# Fitting a minibinder to a Demequina dehydratase

How can a small helical protein cover a surface where oily and aromatic side chains lie among charges and exposed backbone? Burying nonpolar groups is usually favorable, but polar groups that lose their water need new partners. This site on dTDP-glucose 4,6-dehydratase from Demequina, built largely from loops, poses that problem for a 78-residue minibinder.

Target sequence: MRILLAGATGVIGERLVPLLVAAGHGVVGLTRTPSKVAQLEAAGATGVVVDILDAAAVRAAAVAAAPDIVMHQVTDLPDRALAMPLKVRALGRVRTVGTDNLVAAAAATDARVIAQSIAFPVPAIAQRPVDHLERAVQGARGLVLRYGQFWGEGTWARSAPKGGRALHVDTAAQRTVEALDEPGGILEVLDSGVTRIG

Starting binder: NERLESFFDSVATLGLTKKEFEEFKKEVKKIAEKYPDDLQAMVDAFIKWVKKFGKKVGLSDKDVDLVIELFFAMTNNQ

Structure prediction before any mutation:
């Protein structure tokens, strides 16, 4: 399959790209960072510089890629130089505006949508953007992957968090590849397994 | 750690005094050390502490919520 992957150079994306390529998929990876295009191409993907908050650029990239799947894996922290309120707003906009742009691009190219979400409690300020993402993806008959609490290299937790919600980042990528053909709805993705919620 | 330093740089923009900011950093490191394997307990402890700290130092409820969101993003990489 052809996959347009937003967040291709993030924690999940960097693990996911090699697995998708090894499984025989064509990958077009979106990154905001021009210097990371070479990283994507070394992994066997096509790298394209796109900010998912730019609707026209997202649509152009999707039309050029002609994907079967548009996948949203963006969780990047905002620019370190931004003031606190702008940083938090940027995090929320990735889940709202960014998701809407990717859903619209998928509709324009007759692609399925797959997006990462969260399988554990979030602070109240983060709840509305997460709910928006899930509603937008489900409204497009897409697949929501609610990931457990990340652990492993490149994350805060170097060992599995307690509470039964742990998800190693390598396992997250593996289970995401295994879920590519799942019908739309919500899957909960944990170290312990994958469970359909709806 | 780079995540923690980036988080502290963000909080430094909230107008805390030098003494208040050093207190903030010290307590955050203490909470993180206390809950190495329990992210939920760590986040819960941070939320409880920072709400109390914010009232003590005169941060608005809105600013405290922003700090909570960034701490959550840093620790859960979502």
């Amino acid at each position: 399959m052809r996959i347009l992957l937003a967040g291709a150079t993030g924690v999940i994306g960097e693990r996911l790209v090699p697995l998708l390529v090894a499984a025989g998929h064509g990958v077009v990876g979106l990154t905001r960072t021009p210097s990371k295009v070479a990283q994507l191409e070394a992994a066997g993907a096509t790298g394209v510089v796109v900010d998912i908050l730019d609707a026209a650029a997202v649509r152009a990239a999707a039309v050029a890629a002609a994907p079967d799947i548009v996948m949203h894996q963006v969780t990047d922290l905002p620019d370190r130089a931004l003031a606190m309120p702008l940083k938090v707003r940027a995090l929320g906009r990735v889940r709202t505006v960014g998701t809407d742009n990717l859903v619209a691009a998928a509709a324009a190219t007759d692609a399925r949508v797959i997006a990462q979400s969260i399988a554990f409690p979030v602070p109240a300020i983060a709840q509305r953007p997460v709910d928006h993402l899930e509603r937008a993806v489900q409204g497009a008959r897409g697949l929501v992957l609610r990931y457990g609490q990340f652990w492993g290299e490149g994350t805060w937790a170097r060992s599995a968090p307690k509470g039964g919600r742990a998800l190693h980042v390598d396992t997250a990528a593996q289970r995401t590849v295994e879920a590519l053909d799942e019908p739309g709805g919500i899957l909960e993705v944990l170290d312990s397994g994958v469970t359909r919620i709806g | 750690n780079e995540r923690l330093e980036s988080f502290f740089d963000s909080v430094a923009t909230l107008g805390l005094t030098k003494k208040e900011f050093e207190e903030f950093k010290k307590e955050v490191k203490k909470i993180a050390e206390k809950y190495p394997d329990d992210l939920q307990a760590m986040v819960d402890a941070f939320i409880k502490w920072v709400k109390k700290f914010g009232k003590k130092v005169g941060l608005s409820d809105k600013d405290v919520d922003l700090v909570i969101e960034l701490f959550f993003a840093m620790t859960n990489n979502q």

All structures and binding outcomes here are computed, with none measured at the bench. Each variant makes one substitution in the current lead, the best design so far, which is initially the starting binder.

## 1. S6N

What happens when S6N replaces a hydroxyl with an amide in the binder's first helix?

Prediction: The variant performs about as well as the current lead in silico and is not kept. Binder Ser6 only grazes target Arg80 and Lys87, whereas asparagine forms a hydrogen bond to Arg80. That bond may do little more than replace one with water.

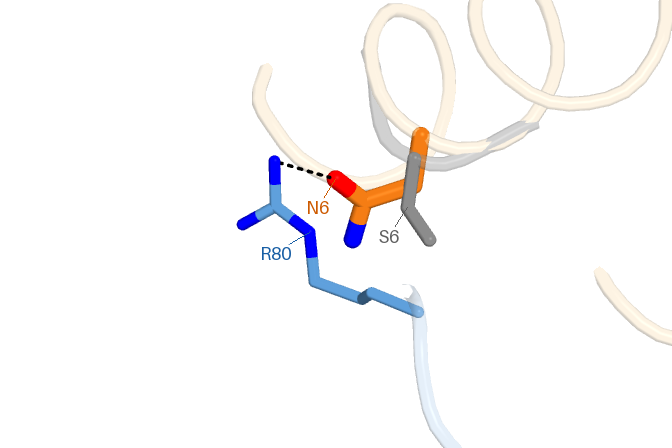
S6N beside target Arg80, with the old side chain gray, the new one orange and the target blue. These views use one predicted model apiece and draw its polar contacts as dashes; the text follows the consensus of the predictions, so the two can differ.

## 2. L39F

How does the binder respond to L39F, which puts an aromatic ring in helix 3?

Prediction: It becomes a far poorer predicted binder, so leucine stays. Binder Leu39 rests against target Gln149 and Pro161, and phenylalanine retains only Gln149. New contacts from binder Asn77 to target Phe150 and Thr155 do not compensate. The rigid ring probably fits badly where a smaller, branched side chain sits comfortably.

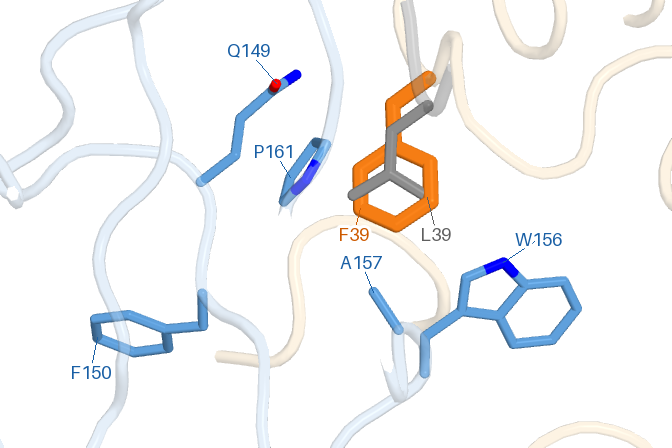
L39F with target Gln149, Phe150, Trp156, Ala157 and Pro161.

## 3. L14E

What follows when L14E makes a nonpolar position in helix 1 acidic?

Prediction: Modelled binding is essentially unchanged, and the current lead stands. Binder Leu14 touches target Met84, while glutamate finds no stable partner. Elsewhere, binder Leu70 also loses Met84 and binder Ile47 gains target Pro123, among other shifts. Either the leucine contact matters little or these changes offset each other.

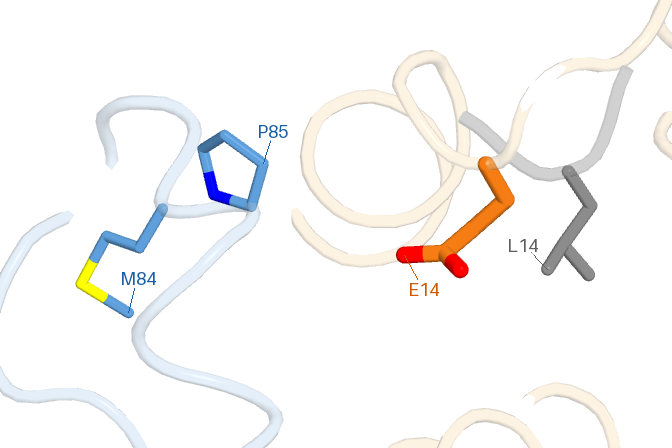
L14E near target Met84 and Pro85.

## 4. D37E

Does D37E, which lengthens an acid in the loop before helix 3, make a difference?

Prediction: The variant ties with the current lead in silico and is set aside. Glutamate loses the hydrogen bond from binder Asp37 to target Ser159 but preserves the backbone pairing with target Lys162. The Ser159 bond therefore looks dispensable.

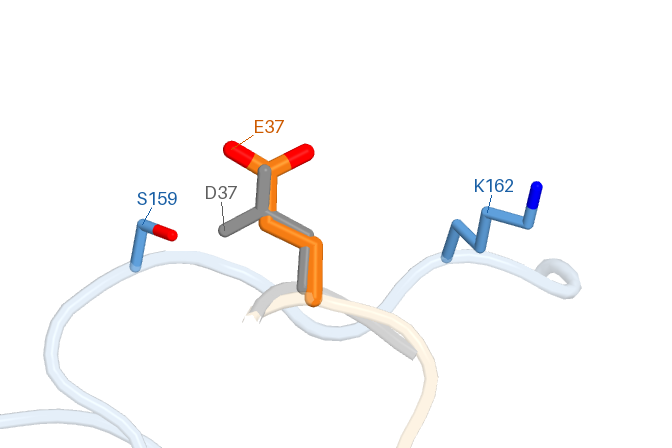
D37E with target Ser159 and Lys162.

## 5. E69I

What comes of E69I, which exchanges an acid in helix 4 for a branched hydrocarbon?

Prediction: The variant is a better predicted binder and becomes the current lead. Binder Glu69 lies against target Val88, Ile125 and Ala126, all nonpolar. Isoleucine keeps Val88 and Ile125, plausibly sparing the cost of partly burying a charge.

Binder Ile47 and Ile68 also gain contacts with target Pro123 and Ile125, respectively. In the binder's tail, the Asn77 backbone bonds to target Thr75, while Gln78 leaves target Phe150.

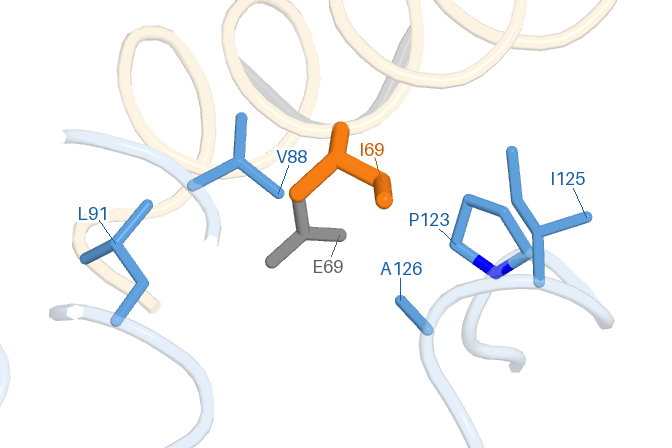
E69I among target Val88, Leu91, Pro123, Ile125 and Ala126.

## 6. L39K

How does a flexible, positively charged side chain, introduced by L39K, fare in helix 3?

Prediction: The variant underperforms heavily in silico and is dropped. Binder Leu39 here touches target Gln149, Ala157 and Pro161. Lysine loses Ala157 but adds a hydrogen bond to the backbone of target Phe150. Binder Leu4 and Ile47 also part from target Trp156 and Pro123, respectively. The new bond probably cannot repay the cost of accommodating a longer, charged residue in a space suited to leucine.

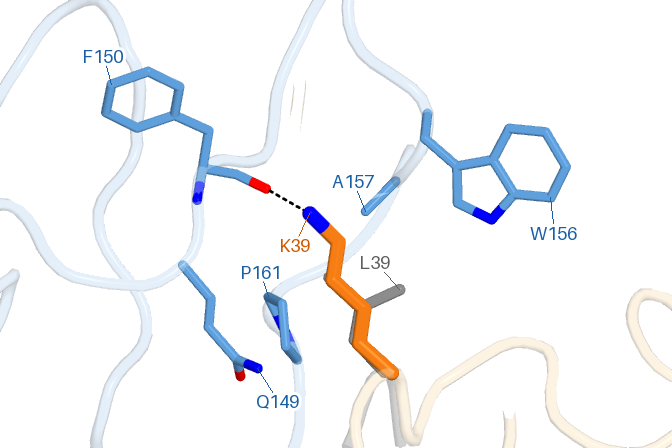
L39K with target Gln149, Phe150, Trp156, Ala157 and Pro161.

## 7. D9R

What is the effect of reversing a charge in helix 1 with D9R?

Prediction: Computed binding stays about level, and aspartate is retained. Binder Asp9 forms a salt bridge with target Arg80, whereas arginine makes no lasting target contact. Neighboring binder Ser10 gains target Met84. The bridge may be worth little, as is common when water can solvate both charges.

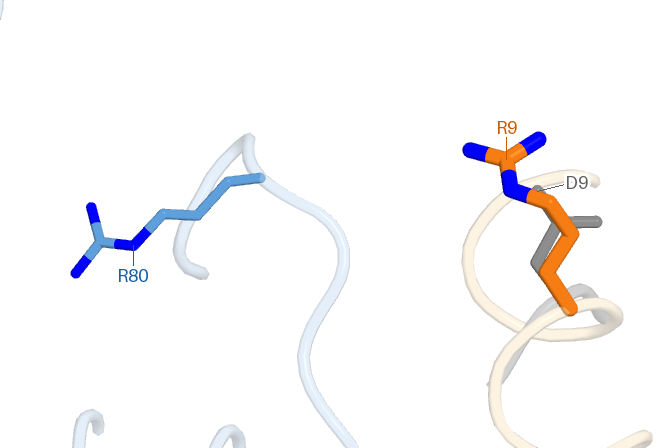
D9R beside target Arg80.

## 8. T75V

Does it matter when T75V swaps a hydroxyl for a methyl group in helix 4?

Prediction: The variant is a comparable predicted binder and is not adopted. Binder Thr75 and its valine replacement both lean on target Trp156. Their similar shapes suggest that this contact depends more on filling space than on polarity.

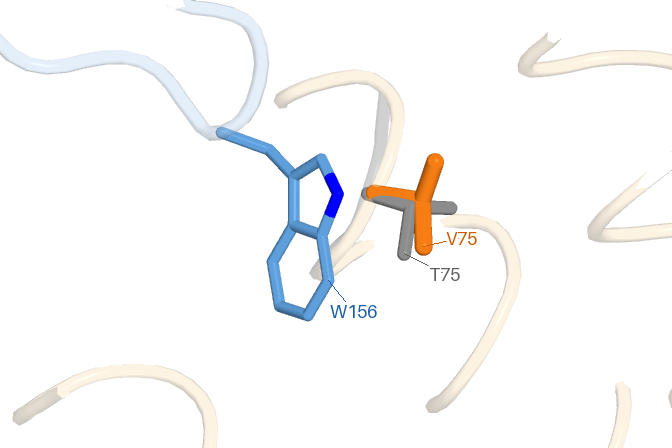
T75V against target Trp156.

## 9. L66A

What happens when L66A trims a helix 4 side chain to a methyl group?

Prediction: The variant roughly matches the current lead in silico, so leucine remains. Binder Leu66 meets target Met84, Pro85 and Val88. Alanine still reaches Met84 and Val88, and binder Ser10 picks up Met84. The extra bulk seems unnecessary here.

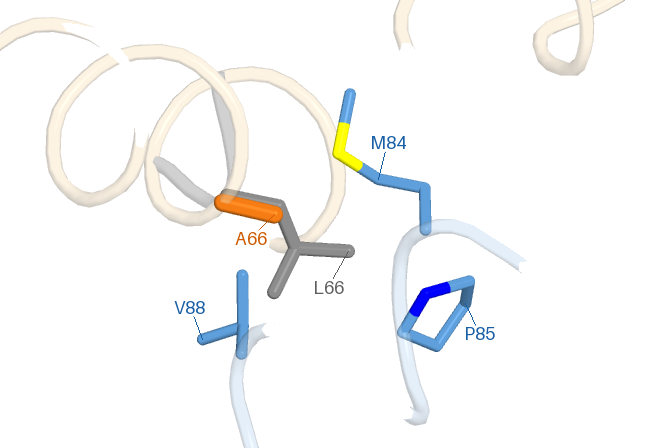
L66A with target Met84, Pro85 and Val88.

## 10. E5D

How does shortening an acid in helix 1 through E5D affect the design?

Prediction: Expected binding hardly moves, and the current lead is unchanged. Binder Glu5 only brushes target Arg80, and aspartate has no regular partner. Binder Leu4 loses its contact with target Trp156 at no evident cost.

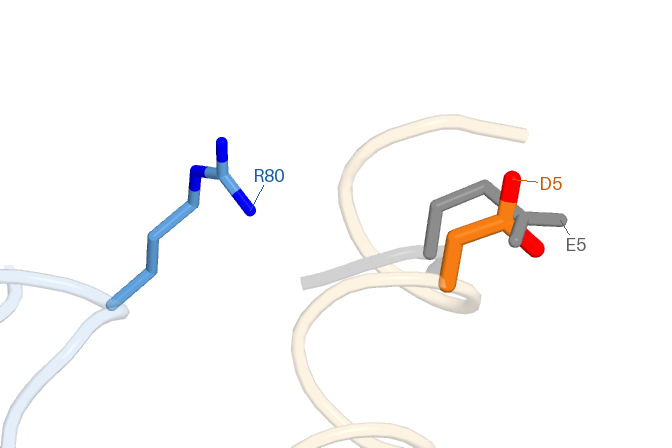
E5D near target Arg80.

## 11. Q40W

What does Q40W do by placing a large indole ring in helix 3?

Prediction: It yields a much poorer predicted binder and is discarded. Binder Gln40 touches target Pro121. Tryptophan keeps that contact, adds target Phe120 and Gln149, and hydrogen-bonds to the latter. However, binder Ile47 and Ile68 lose target Pro123 and Ile125. The ring may gain its local contacts by wedging the neighboring surfaces apart.

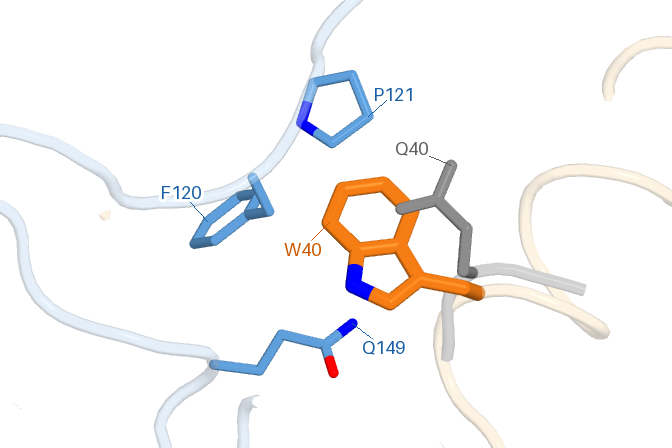
Q40W with target Phe120, Pro121 and Gln149.

## 12. S6Q

What results when S6Q puts a longer amide at this helix 1 position?

Prediction: The variant is on a par with the current lead in silico and is not kept. Binder Ser6 now rests against target Arg80, and glutamine does the same. Its greater reach brings no new partner.

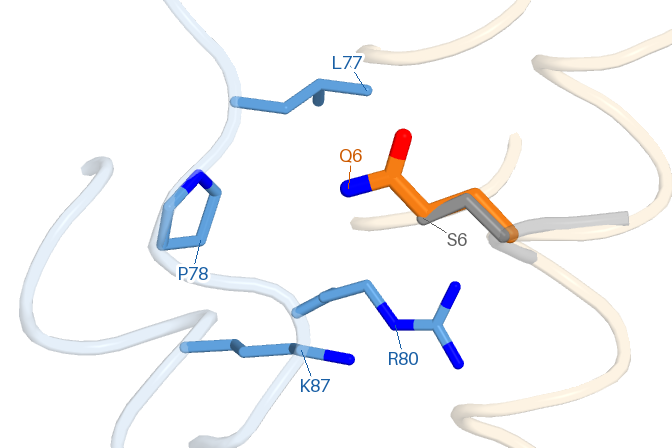
S6Q with target Leu77, Pro78, Arg80 and Lys87.

## 13. E2S

Does removing a negative charge at the start of helix 1 with E2S change anything?

Prediction: Modelled binding is much the same, so glutamate stays. Binder Glu2 has only glancing contact with target Arg80, and serine has no consistent contact. The position appears peripheral to the interface.

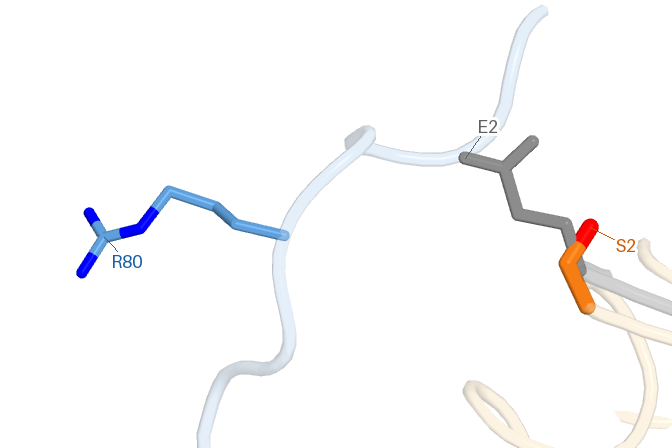
E2S near target Arg80.

## 14. D9K

How does the design fare when D9K puts lysine in place of a helix 1 aspartate?

Prediction: It is a similar predicted binder, and the current lead holds. The salt bridge from binder Asp9 to target Arg80 disappears with nothing in its place. Together with D9R, this suggests that the interface does not rely on that charge pair.

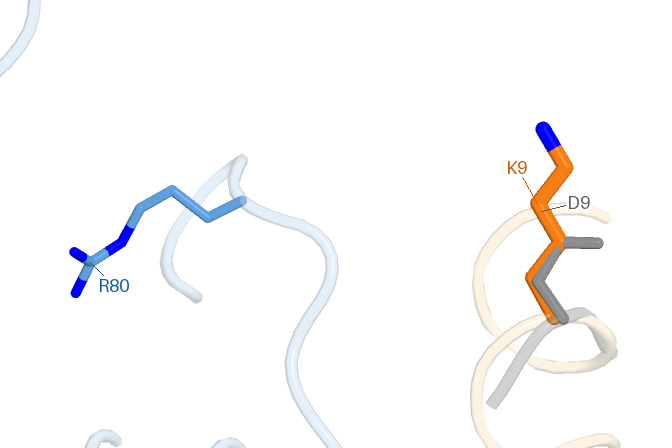
D9K beside target Arg80.

## 15. D65L

What follows from D65L, which turns an acidic position in helix 4 nonpolar?

Prediction: The variant underperforms by a wide margin in silico and is rejected. Binder Asp65 sits against target Ile125, but leucine fails to hold any target contact. Binder Gln40, Ile47 and Ile68 also lose target Pro121, Pro123 and Ile125, respectively. Aspartate may help seat the helices along this stretch, although the contacts do not reveal how.

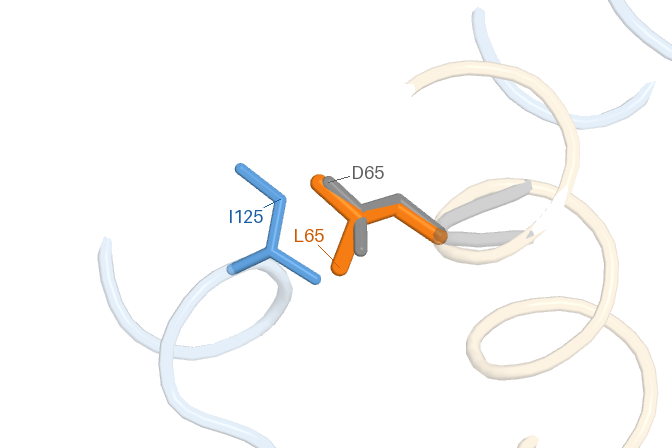
D65L beside target Ile125.

## 16. V67A

What is the result of V67A, which shrinks a branched residue in helix 4?

Prediction: The variant outperforms the current lead in silico and replaces it, carrying E69I along. Binder Val67 touches target Met84, while alanine has no steady partner. Binder Arg3, Ile69 and Phe72 gain target Trp156, Leu91 and Ile118, respectively. Meanwhile, binder Ser10, Leu14 and Leu39 lose their respective contacts with target Lys87, Met84 and Gln149.

The benefit seems indirect. Alanine favors helices more than valine does, and its smaller size may let the binder settle differently.

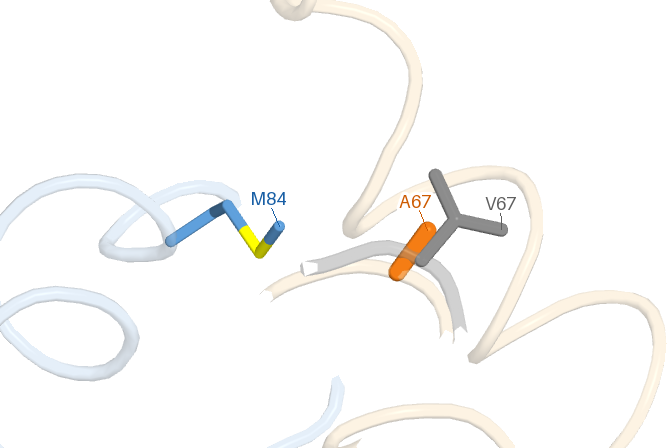
V67A near target Met84.

## 17. S6N

What does S6N do in helix 1 now that E69I and V67A are present?

Prediction: It leaves computed binding about where it was and is not carried forward. Neither serine nor asparagine engages the target consistently in this background. Binder Asp37 gains a hydrogen bond to target Ser159 without apparent benefit.

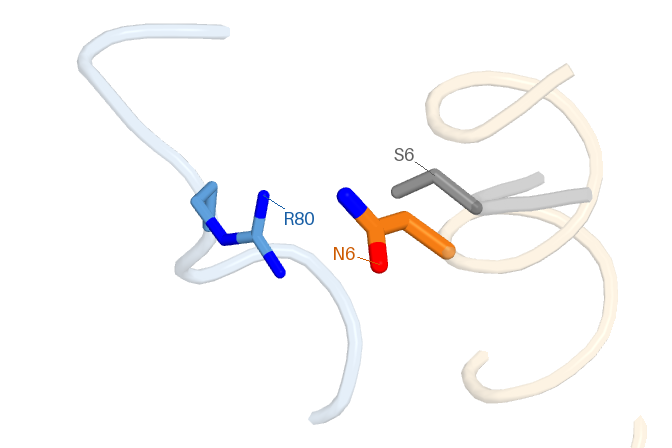
S6N with target Arg80.

## 18. I69Y

How does I69Y, which brings a hydroxyl-bearing ring to helix 4, affect the design?

Prediction: The variant is a better predicted binder and becomes the current lead. Binder Ile69 touches target Leu91 and Ile125. Tyrosine keeps both, extends to target Asp76, Gly92 and Ala126, and hydrogen-bonds to Asp76 and the Gly92 backbone. Binder Phe72 also gains target Ala126, while binder Asn77 leaves target Val11. Tyrosine plausibly suits both parts of this pocket, offering a ring to its nonpolar wall and a hydroxyl to its polar groups.

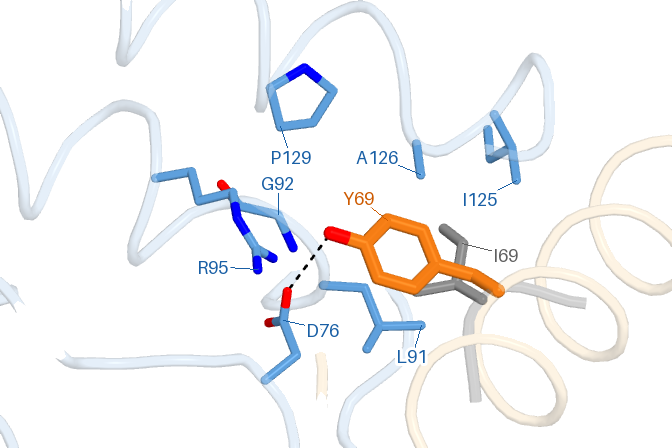
I69Y among target Asp76, Leu91, Gly92, Arg95, Ile125, Ala126 and Pro129.

## The final design

The best design overall combines V67A with tyrosine at binder position 69, reached through E69I and then I69Y. It is a far better predicted binder than the starting design, and its interface is modelled with confidence.

Final binder: NERLESFFDSVATLGLTKKEFEEFKKEVKKIAEKYPDDLQAMVDAFIKWVKKFGKKVGLSDKDVDLAIYLFFAMTNNQ

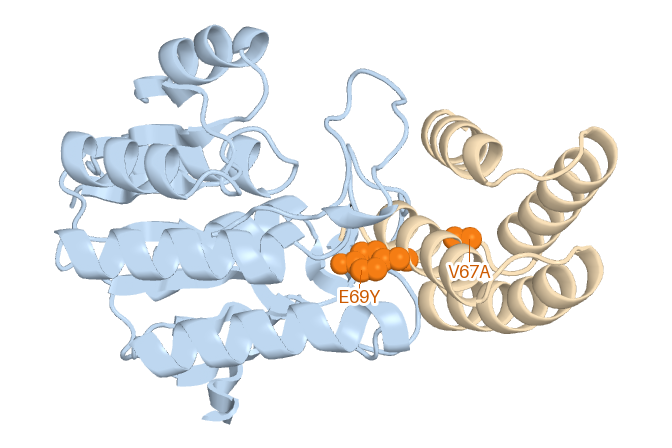
The final complex, with the target pale blue, the binder pale orange and the side chains that differ from the start as orange spheres.

## What this target wants from a binder

The predictions favor a helix 4 that covers nonpolar surface while satisfying nearby polar groups. At binder position 69, isoleucine is preferred to glutamate, and tyrosine does better still once the small Ala67 is in place.

In the final model, binder Phe72 lies against target Ile118, Phe120, Val122, Pro123 and Ala126, and binder Ile47 and Ile68 meet target Pro123. Binder residues including Met42 and Met74 surround target Trp156, while binder Gln78 hydrogen-bonds to target Asp76 and Arg95. These binder positions are not varied, so their importance is inferred from structure alone.

The predictions also favor keeping the binder's compact, nonpolar Leu39, its modestly sized Gln40 and its short, acidic Asp65. They argue against phenylalanine or lysine at 39, tryptophan at 40 and leucine at 65. Adjusting helix 1 charges or hydrogen bonds around target Arg80 offers little expected gain. An added contact appears most useful when the packing along target Pro121 to Ile125 stays intact.